Fitting an antibody to a HicB-like antitoxin

An aspartate juts from a helix of the target, a HicB-like antitoxin domain-containing protein from Holdemanella. Two tyrosines lie farther along that helix, and strands and loops complete the site. The binder is an antibody Fv. Structures and effects alike come from computation, and none is measured in an experiment.

Target: MDYAMKVYPIHLENGKTEWCVEYPDLKGCVGGGDTIEEAIADAEATKAVYLRYLEENEKEQCSKS

Starting binder: VH: QVQLVQSGAEVKKPGSSVKVSCKASGGTIRLVASSWVRQAPGQGLEWMGRILFLNGYANYAQKFQGRVTITADESTSTAYMELSSLRSEDTAVYYCASRDVDDEYFAANREIWGQGTMVTVSS VL: DIQMTQSPSSLSASVGDRVTITCRASQGVRDYLAWYQQKPGKAPKLLIYDTSNLDTGVPSRFSGSGSGTDFTFTISSLQPEDIATYYCQQGIGSRWTFGGGTKVEIK

Backbone model:
């Protein structure tokens, strides 16, 4: 199942950037990293756990709001 | 109900390393990530880093970069935090906190916590 | 790292008083802000997640509000069992930062 992805930077006080990823339709499923690639991998790993849970419990979940 | 059980208290000498374990047990175990937070006596909470169980990706607070290693074993639902080059200011209670998948809600900052592990660094 | 400035560092209030604690983030954290209660010798206990959502079993006298950089935690009527230290925590991205804590006492 595909979920739209939102990618944006956070500019840290030490001059570094953390990249953040979230899925608007899967609230709470977020990731971060020093690069966009790391942030996407982080968020996708979190999503994989969540979706595995939904499949095991026969639940279909988008963002809850 | 899932519970996080940490390894026992340790007394360490300066310059050595400590490795604290955090095992999830009970209930249905569907952990996403494990964070580590410490608290020196009389002081506040300090985040050290975290790991994702599925892929082993870890991120560390800048203060601990190079001294902390967080690992996980998904097959045993156990995370580990190792802190090296110990100093007296590393004396603290070390907590693990893990995010379980919520049946109805998935929240990024909703965690369950272990009981804490006292690590004392003294000569 | 994102800095969390929590105030006050301590307060003393009477039973039944309204207590307000604030946290300010050095940059926006959206609504990824939690509040914890900690009693001596115990692990922190989550009270509020995502700025305003009460965790299971948390009494309704606790509430949270705010967005972006400015957040408020309120106890509408302080009870004796609310003596504790309270911490805010931001969780945007993959990193956490805690506020310095607020020790709440009964006078």
């Amino acid at each position: 199942m595909d979920y739209a992805m939102k990618v944006y930077p956070i500019h840290l006080e030490n001059g570094k950037t953390e990249w953040c990823v979230e899925y608007p339709d899967l609230k709470g499923c977020v990731g971060g990293g020093d690069t966009i690639e790391e942030a996407i991998a982080d968020a996708e790993a979190t999503k994989a756990v969540y979706l595995r849970y939904l499949e095991e419990n026969e639940k279909e979940q988008c963002s809850k709001s | 109900q899932v519970q996080l059980v940490q390894s026992g208290a340790e007394v360490k000498k300066p310059g050595s390393s400590v490795k604290v374990s955090c095992k999830a047990s009970g209930g249905t175990i569907r952990l996403v990530a494990s964070s580590w937070v410490r608290q020196a006596p009389g002081q506040g909470l300090e985040w050290m880093g975290r790991i994702l169980f599925l892929n082993g990706y870890a991120n560390y607070a800048q203060k601990f970069q190079g001294r902390v290693t967080i690992t996980a074993d998904e097959s045993t639902s156990t995370a580990y935090m190792e802190l090296s080059s110990l100093r007296s200011e590393d004396t603290a209670v070390y907590y693990c906190a893990s995010r379980d998948v919520d049946d109805e809600y998935f929240a990024a900052n909703r965690e369950i916590w272990g009981q804490g592990t006292m690590v004392t660094v003294s000569s | 790292d994102i800095q969390m400035t929590q105030s006050p560092s301590s307060l003393s209030a009477s039973v039944g008083d309204r207590v307000t604690i604030t946290c300010r983030a050095s940059q926006g954290v959206r609504d990824y802000l939690a509040w914890y209660q900690q009693k001596p010798g115990k692990a922190p206990k989550l009270l509020i997640y995502d700025t305003s959502n009460l965790d299971t079993g948390v009494p309704s006298r606790f509430s949270g509000s705010g967005s972006g950089t400015d957040f408020t935690f309120t106890i509408s009527s302080l009870q004796p069992e609310d003596i504790a230290t309270y911490y805010c925590q931001q969780g945007i991205g993959s990193r956490w930062t805690f506020g310095g804590g607020t020790k709440v006492e009964i006078k």

Numbering runs sequentially along each chain. Binder residues are marked heavy or light, and unmarked residues are the target's. Each step mutates the baseline, the best design so far.

For predicted binding, are heavy R50F, heavy L54N and light I92H an upgrade or a downgrade? A downgrade. Heavy R50 in CDR-H2 forms a salt bridge with D42, heavy L54 rests on A45, A48 and V49, and light I92 in CDR-L3 covers Y8 and I10. The variant has no reliable pose, but losing a charge pair and making two greasy contacts polar could each hurt.

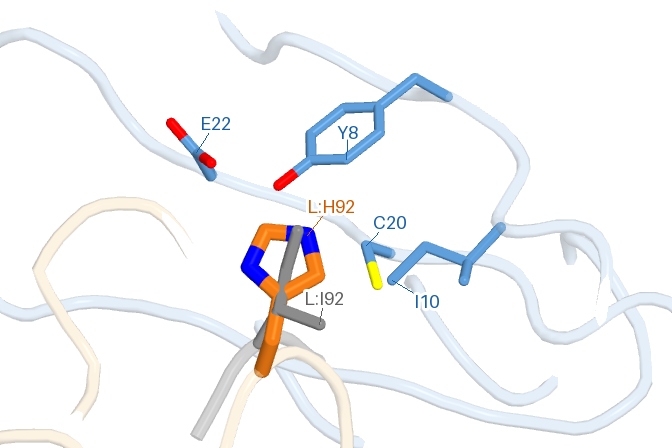
Light I92H near target Y8, I10, C20 and E22, with the old side chain gray, the new one orange and the target's residues blue. These views use one predicted model apiece and draw its polar contacts as dashes; some don't hold up in repeat predictions, and the text doesn't count them.

If we swap in heavy V101P, heavy D103G and light G93T, does the modelled hold change? Not really. In CDR-H3, heavy V101 gives up packing on Y50 and Y53, and heavy D103 its hydrogen bond to Y53. Light T93 reaches I10 and E18 as the binder shifts, so gains may offset losses. The baseline stays.

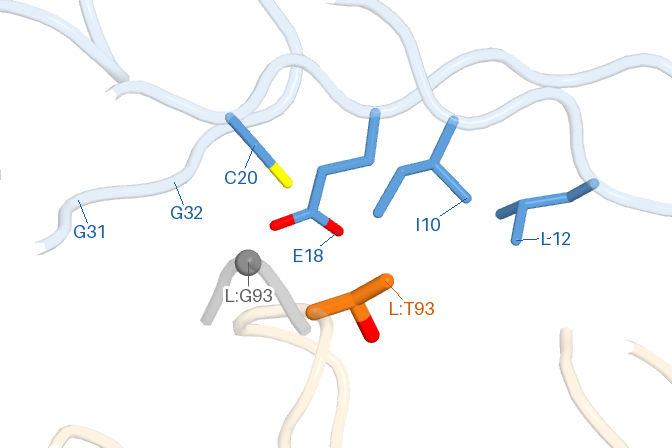
Light G93T near target I10, E18 and C20.

How would you describe the predicted impact of heavy R99D and heavy F106H? Negative, most likely. Heavy R99 only grazes G28, while heavy F106 lies against Y50. Histidine may be too polar a partner for that ring, but no dependable pose is available to check.

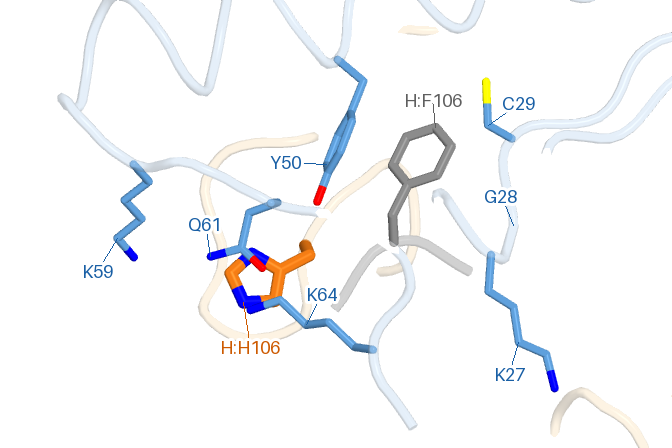
Heavy F106H near target K27, G28 and Y50, with the variant laid onto the earlier pose.

Would heavy R99N and light D50E be a step backward in the model? No, more like standing still. The longer light E50 in CDR-L2 reaches K27 for a salt bridge, while heavy N99 has no lasting contact and heavy E74 loses its bridge to R52. Neither mutation is kept.

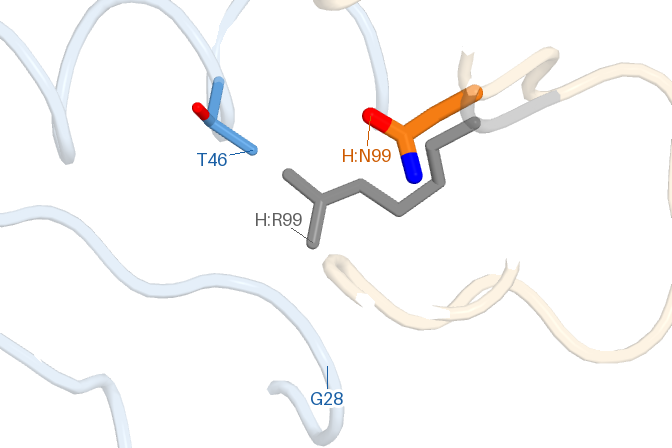
Heavy R99N near target G28 and T46.

Are heavy R30W, heavy L31M and heavy L54E a predicted upgrade or downgrade? Neither; a sideways move. In CDR-H1, heavy W30 leans on R52 where the arginine leaned on Y53, and heavy M31 finds no partner. Heavy E54 trades packing on V49 for a salt bridge with R52, apparently an even exchange. The baseline stands.

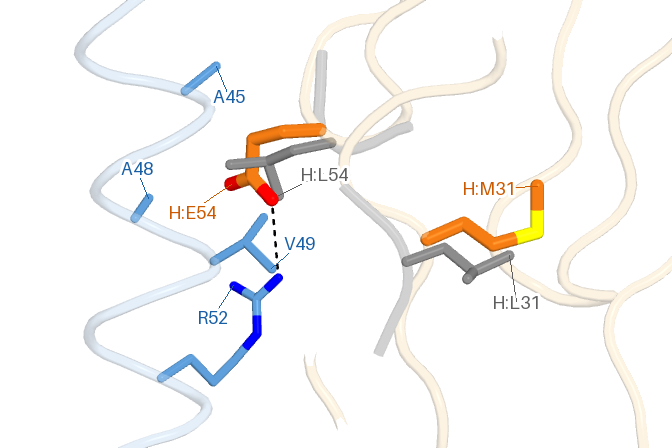
Heavy L54E and heavy L31M near target A45, A48, V49 and R52.

With heavy R50D and light Y32D, is the binder expected to hold on any differently? Yes, far less well. An acid replaces the partner of D42, and another replaces the CDR-L1 tyrosine that hydrogen bonds to E22. Repulsion at both places is plausible, though the variant's pose is uncertain.

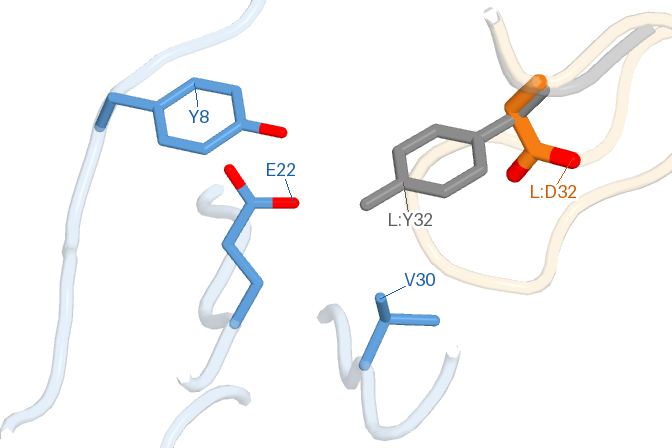
Light Y32D near target Y8, E22 and V30, with the variant laid onto the earlier pose.

What is the computed impact of light R30Y and light G93Y? Negative, most likely. Light R30 pairs with E22 and lies on Y8, while light G93 skims C20, V30 and G31. A large ring may not fit where glycine sits, but without a trustworthy pose that remains a guess.

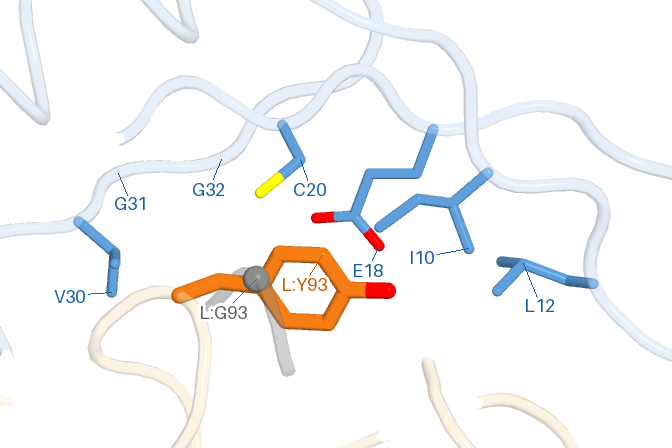
Light G93Y near target C20, V30 and G31.

Would heavy L31Y, heavy Y57N and heavy A107L set predicted binding back? No, they are a step forward, and all enter the baseline. Heavy Y31 spreads over R52, Y53 and E56 and hydrogen bonds to E56, where leucine merely brushed V49. Heavy N57 turns packing on D42 into a hydrogen bond, which suits a carboxylate. Heavy L107 reaches L26 and Y50, which alanine did not. Any of these could contribute.

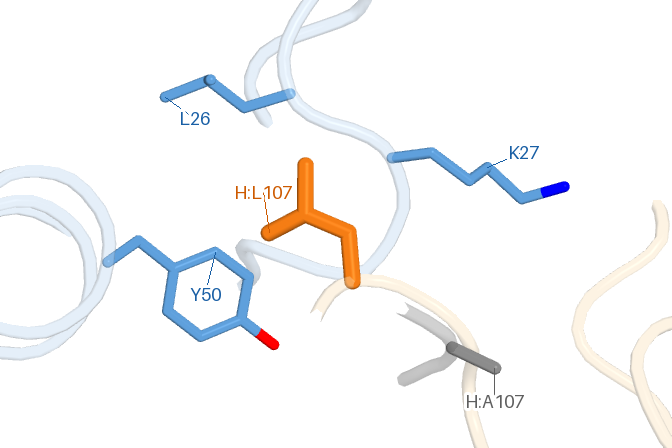
Heavy A107L near target L26, K27 and Y50, with the old binder laid onto the new pose.

Are heavy R99Q and light I92K an upgrade or a downgrade in the model? A large downgrade, with no reliable pose. Heavy R99 hardly meets the target and gave way to asparagine earlier without net cost. Suspicion therefore leans toward putting a charge in place of light I92, which rests on Y8.

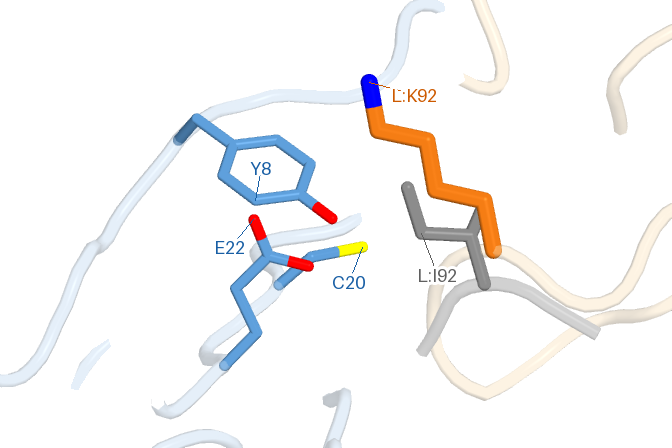
Light I92K near target Y8, C20 and E22.

If we swap in heavy D103N and light R30F, does the predicted grip change? Not really, and the baseline stays. Heavy position 103 remains marginal. Light F30 gives up the E22 salt bridge and lies on K6 and Y8, removing a positive charge close to K6. The pose shifts, and heavy R50 loses its D42 bridge while heavy L54 gains Y50 and Y53, so neither bridge seems indispensable.

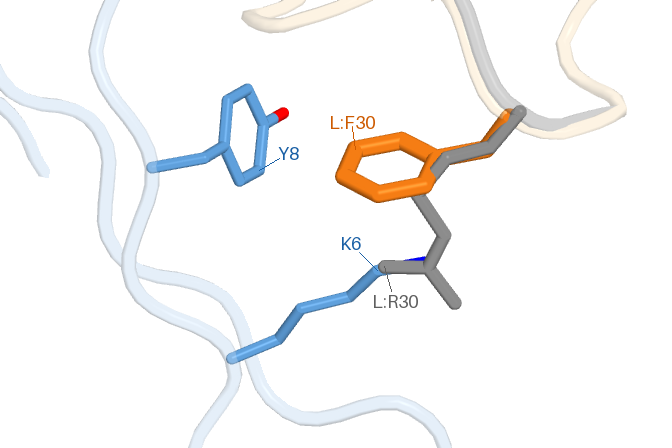
Light R30F near target K6 and Y8, with the old binder laid onto the new pose.

How would you describe the modelled impact of heavy D102T, heavy D103R and light G93T? Positive, most likely, and all are carried forward. Light T93 settles on C20, and light Y32 gains packing and a backbone hydrogen bond at G28. The heavy mutations make little contact, though shedding two acids may suit an acidic target. Light G93T also appeared in a neutral step, so it cannot claim the gain alone.

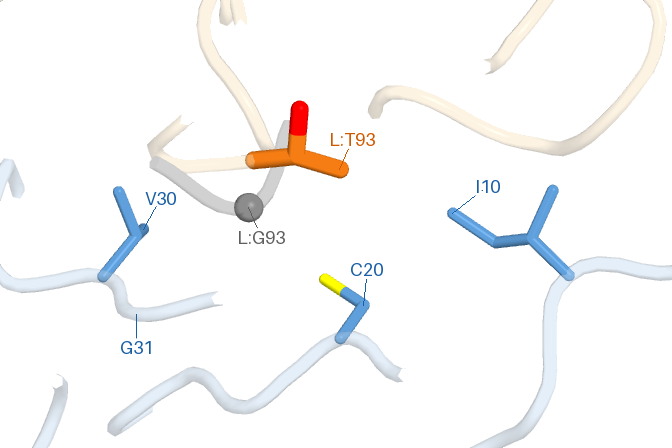
Light G93T near target I10, C20, V30 and G31.

Would heavy N55M and heavy L107Q be a step backward? Yes, predicted binding worsens sharply. Heavy M55 touches A45 but cannot make asparagine's hydrogen bond to its backbone. Heavy Q107 leaves Y50, the binder shifts, and heavy L52 comes off A45, T46 and V49. The helix seems to lose support on two sides.

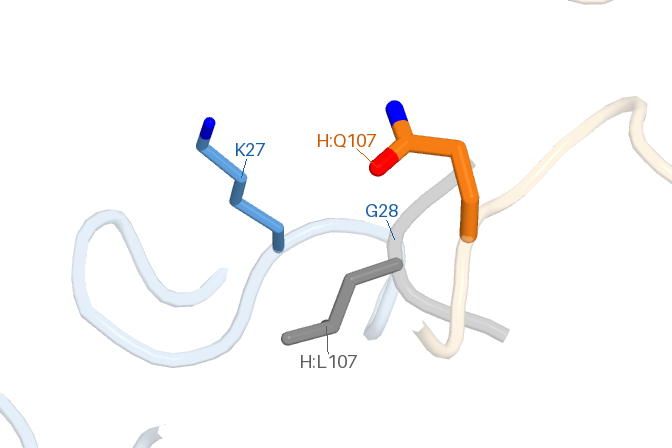
Heavy L107Q near target K27 and G28, with the old binder laid onto the new pose.

Are heavy L107I, light D50L and light R95I a computed upgrade or downgrade? A steep downgrade. Heavy I107 sits on G28 instead of Y50. Light D50, by now paired with K27, and light R95, paired with D34, lose their salt bridges, which hydrocarbon side chains cannot replace. The pose moves, also parting heavy R50 from D42.

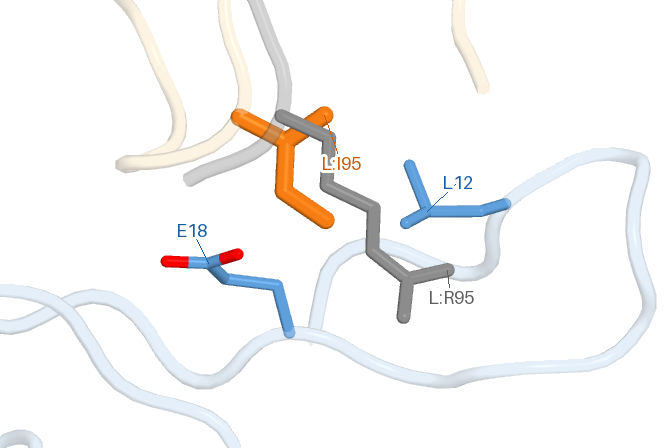
Light R95I near target L12 and E18, with the old binder laid onto the new pose.

With heavy R103S, heavy F106I and heavy L107E, does the modelled hold differ? Yes, it is far weaker, and no pose is dependable. Heavy R103 is peripheral, but heavy F106 covers Y50, Y53 and L54, and heavy L107 also meets Y50. Removing a ring and adding a charge probably suits this hydrophobic patch poorly.

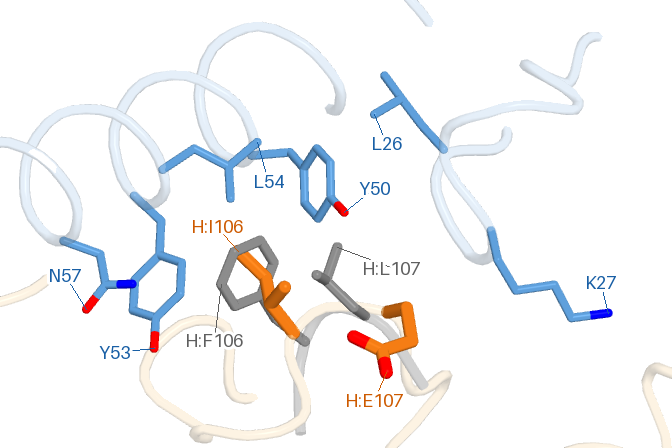
Heavy F106I and heavy L107E near target Y50, Y53 and L54.

What impact are heavy R50K and light Y32N predicted to have? Strongly negative, most likely. Heavy K50 keeps the D42 salt bridge, but light N32 loses the tyrosine's contacts with K27, G28 and V30, and heavy L52 slips off T46 and V49. The missing ring is a plausible cause, though lysine may also be an imperfect substitute.

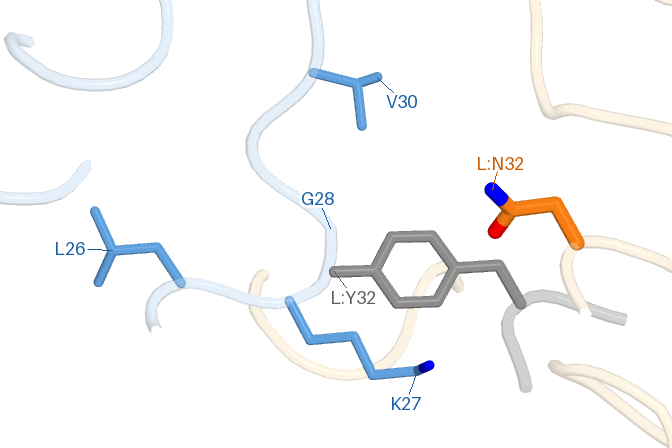
Light Y32N near target K27, G28 and V30.

Would heavy S34V and heavy A58T be a step backward in the model? No, a step forward, and both are kept. Heavy V34 has no lasting target contact and heavy T58 only brushes D42, so their own contacts do not explain it. Elsewhere, heavy Y31 gains V49 and heavy V101 moves from Y53 to V49 and Y50, while heavy F106 and heavy L107 stop packing on Y50.

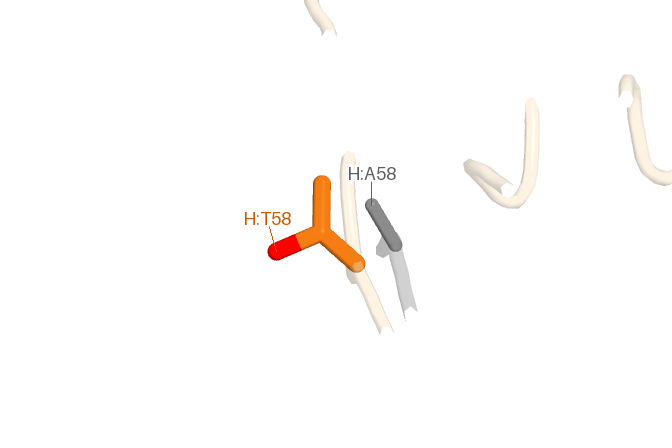
Heavy A58T, with no target residue close enough to be drawn.

This last baseline is the best design, predicted to bind far better than the start, with moderate confidence in its interface. It carries heavy L31Y, S34V, Y57N, A58T, D102T, D103R and A107L, plus light G93T.

Final binder: VH: QVQLVQSGAEVKKPGSSVKVSCKASGGTIRYVAVSWVRQAPGQGLEWMGRILFLNGNTNYAQKFQGRVTITADESTSTAYMELSSLRSEDTAVYYCASRDVTREYFLANREIWGQGTMVTVSS VL: DIQMTQSPSSLSASVGDRVTITCRASQGVRDYLAWYQQKPGKAPKLLIYDTSNLDTGVPSRFSGSGSGTDFTFTISSLQPEDIATYYCQQGITSRWTFGGGTKVEIK

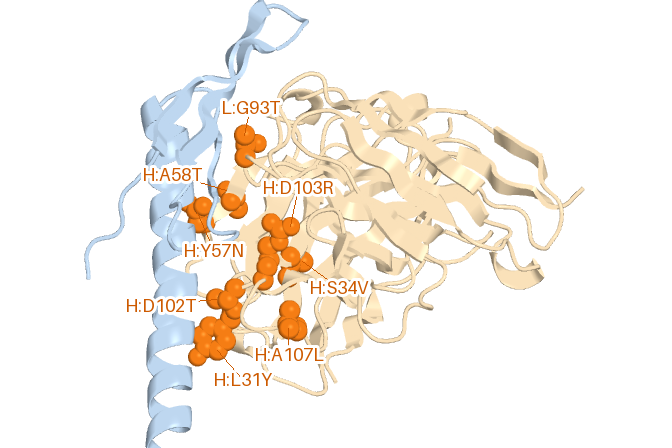
The final complex, with the target pale blue, the binder pale orange and the side chains that differ from the start as orange spheres.

The predictions favor hydrophobic and aromatic cover along the helix from A45 to L54, supplied by heavy Y31, heavy L52, heavy V101, heavy Y105 and heavy F106. Around D42 they favor heavy R50 and hydrogen bond donors such as heavy N57, with heavy N55 bonding to the A45 backbone. On the strands and loops they favor tyrosine at light 32 over G28 and V30, a modest threonine at light 93 against C20, arginine at light 95 for E18 and D34, and acids near K27.

They weigh against acids facing D42 or E22, polar replacements for light I92 or light Y32, and a bulky ring at light 93. Every variant that replaces heavy R50, heavy F106 or heavy L107 is also predicted to bind worse. Since mutations always come in groups, these are tendencies, and no single residue's effect is isolated.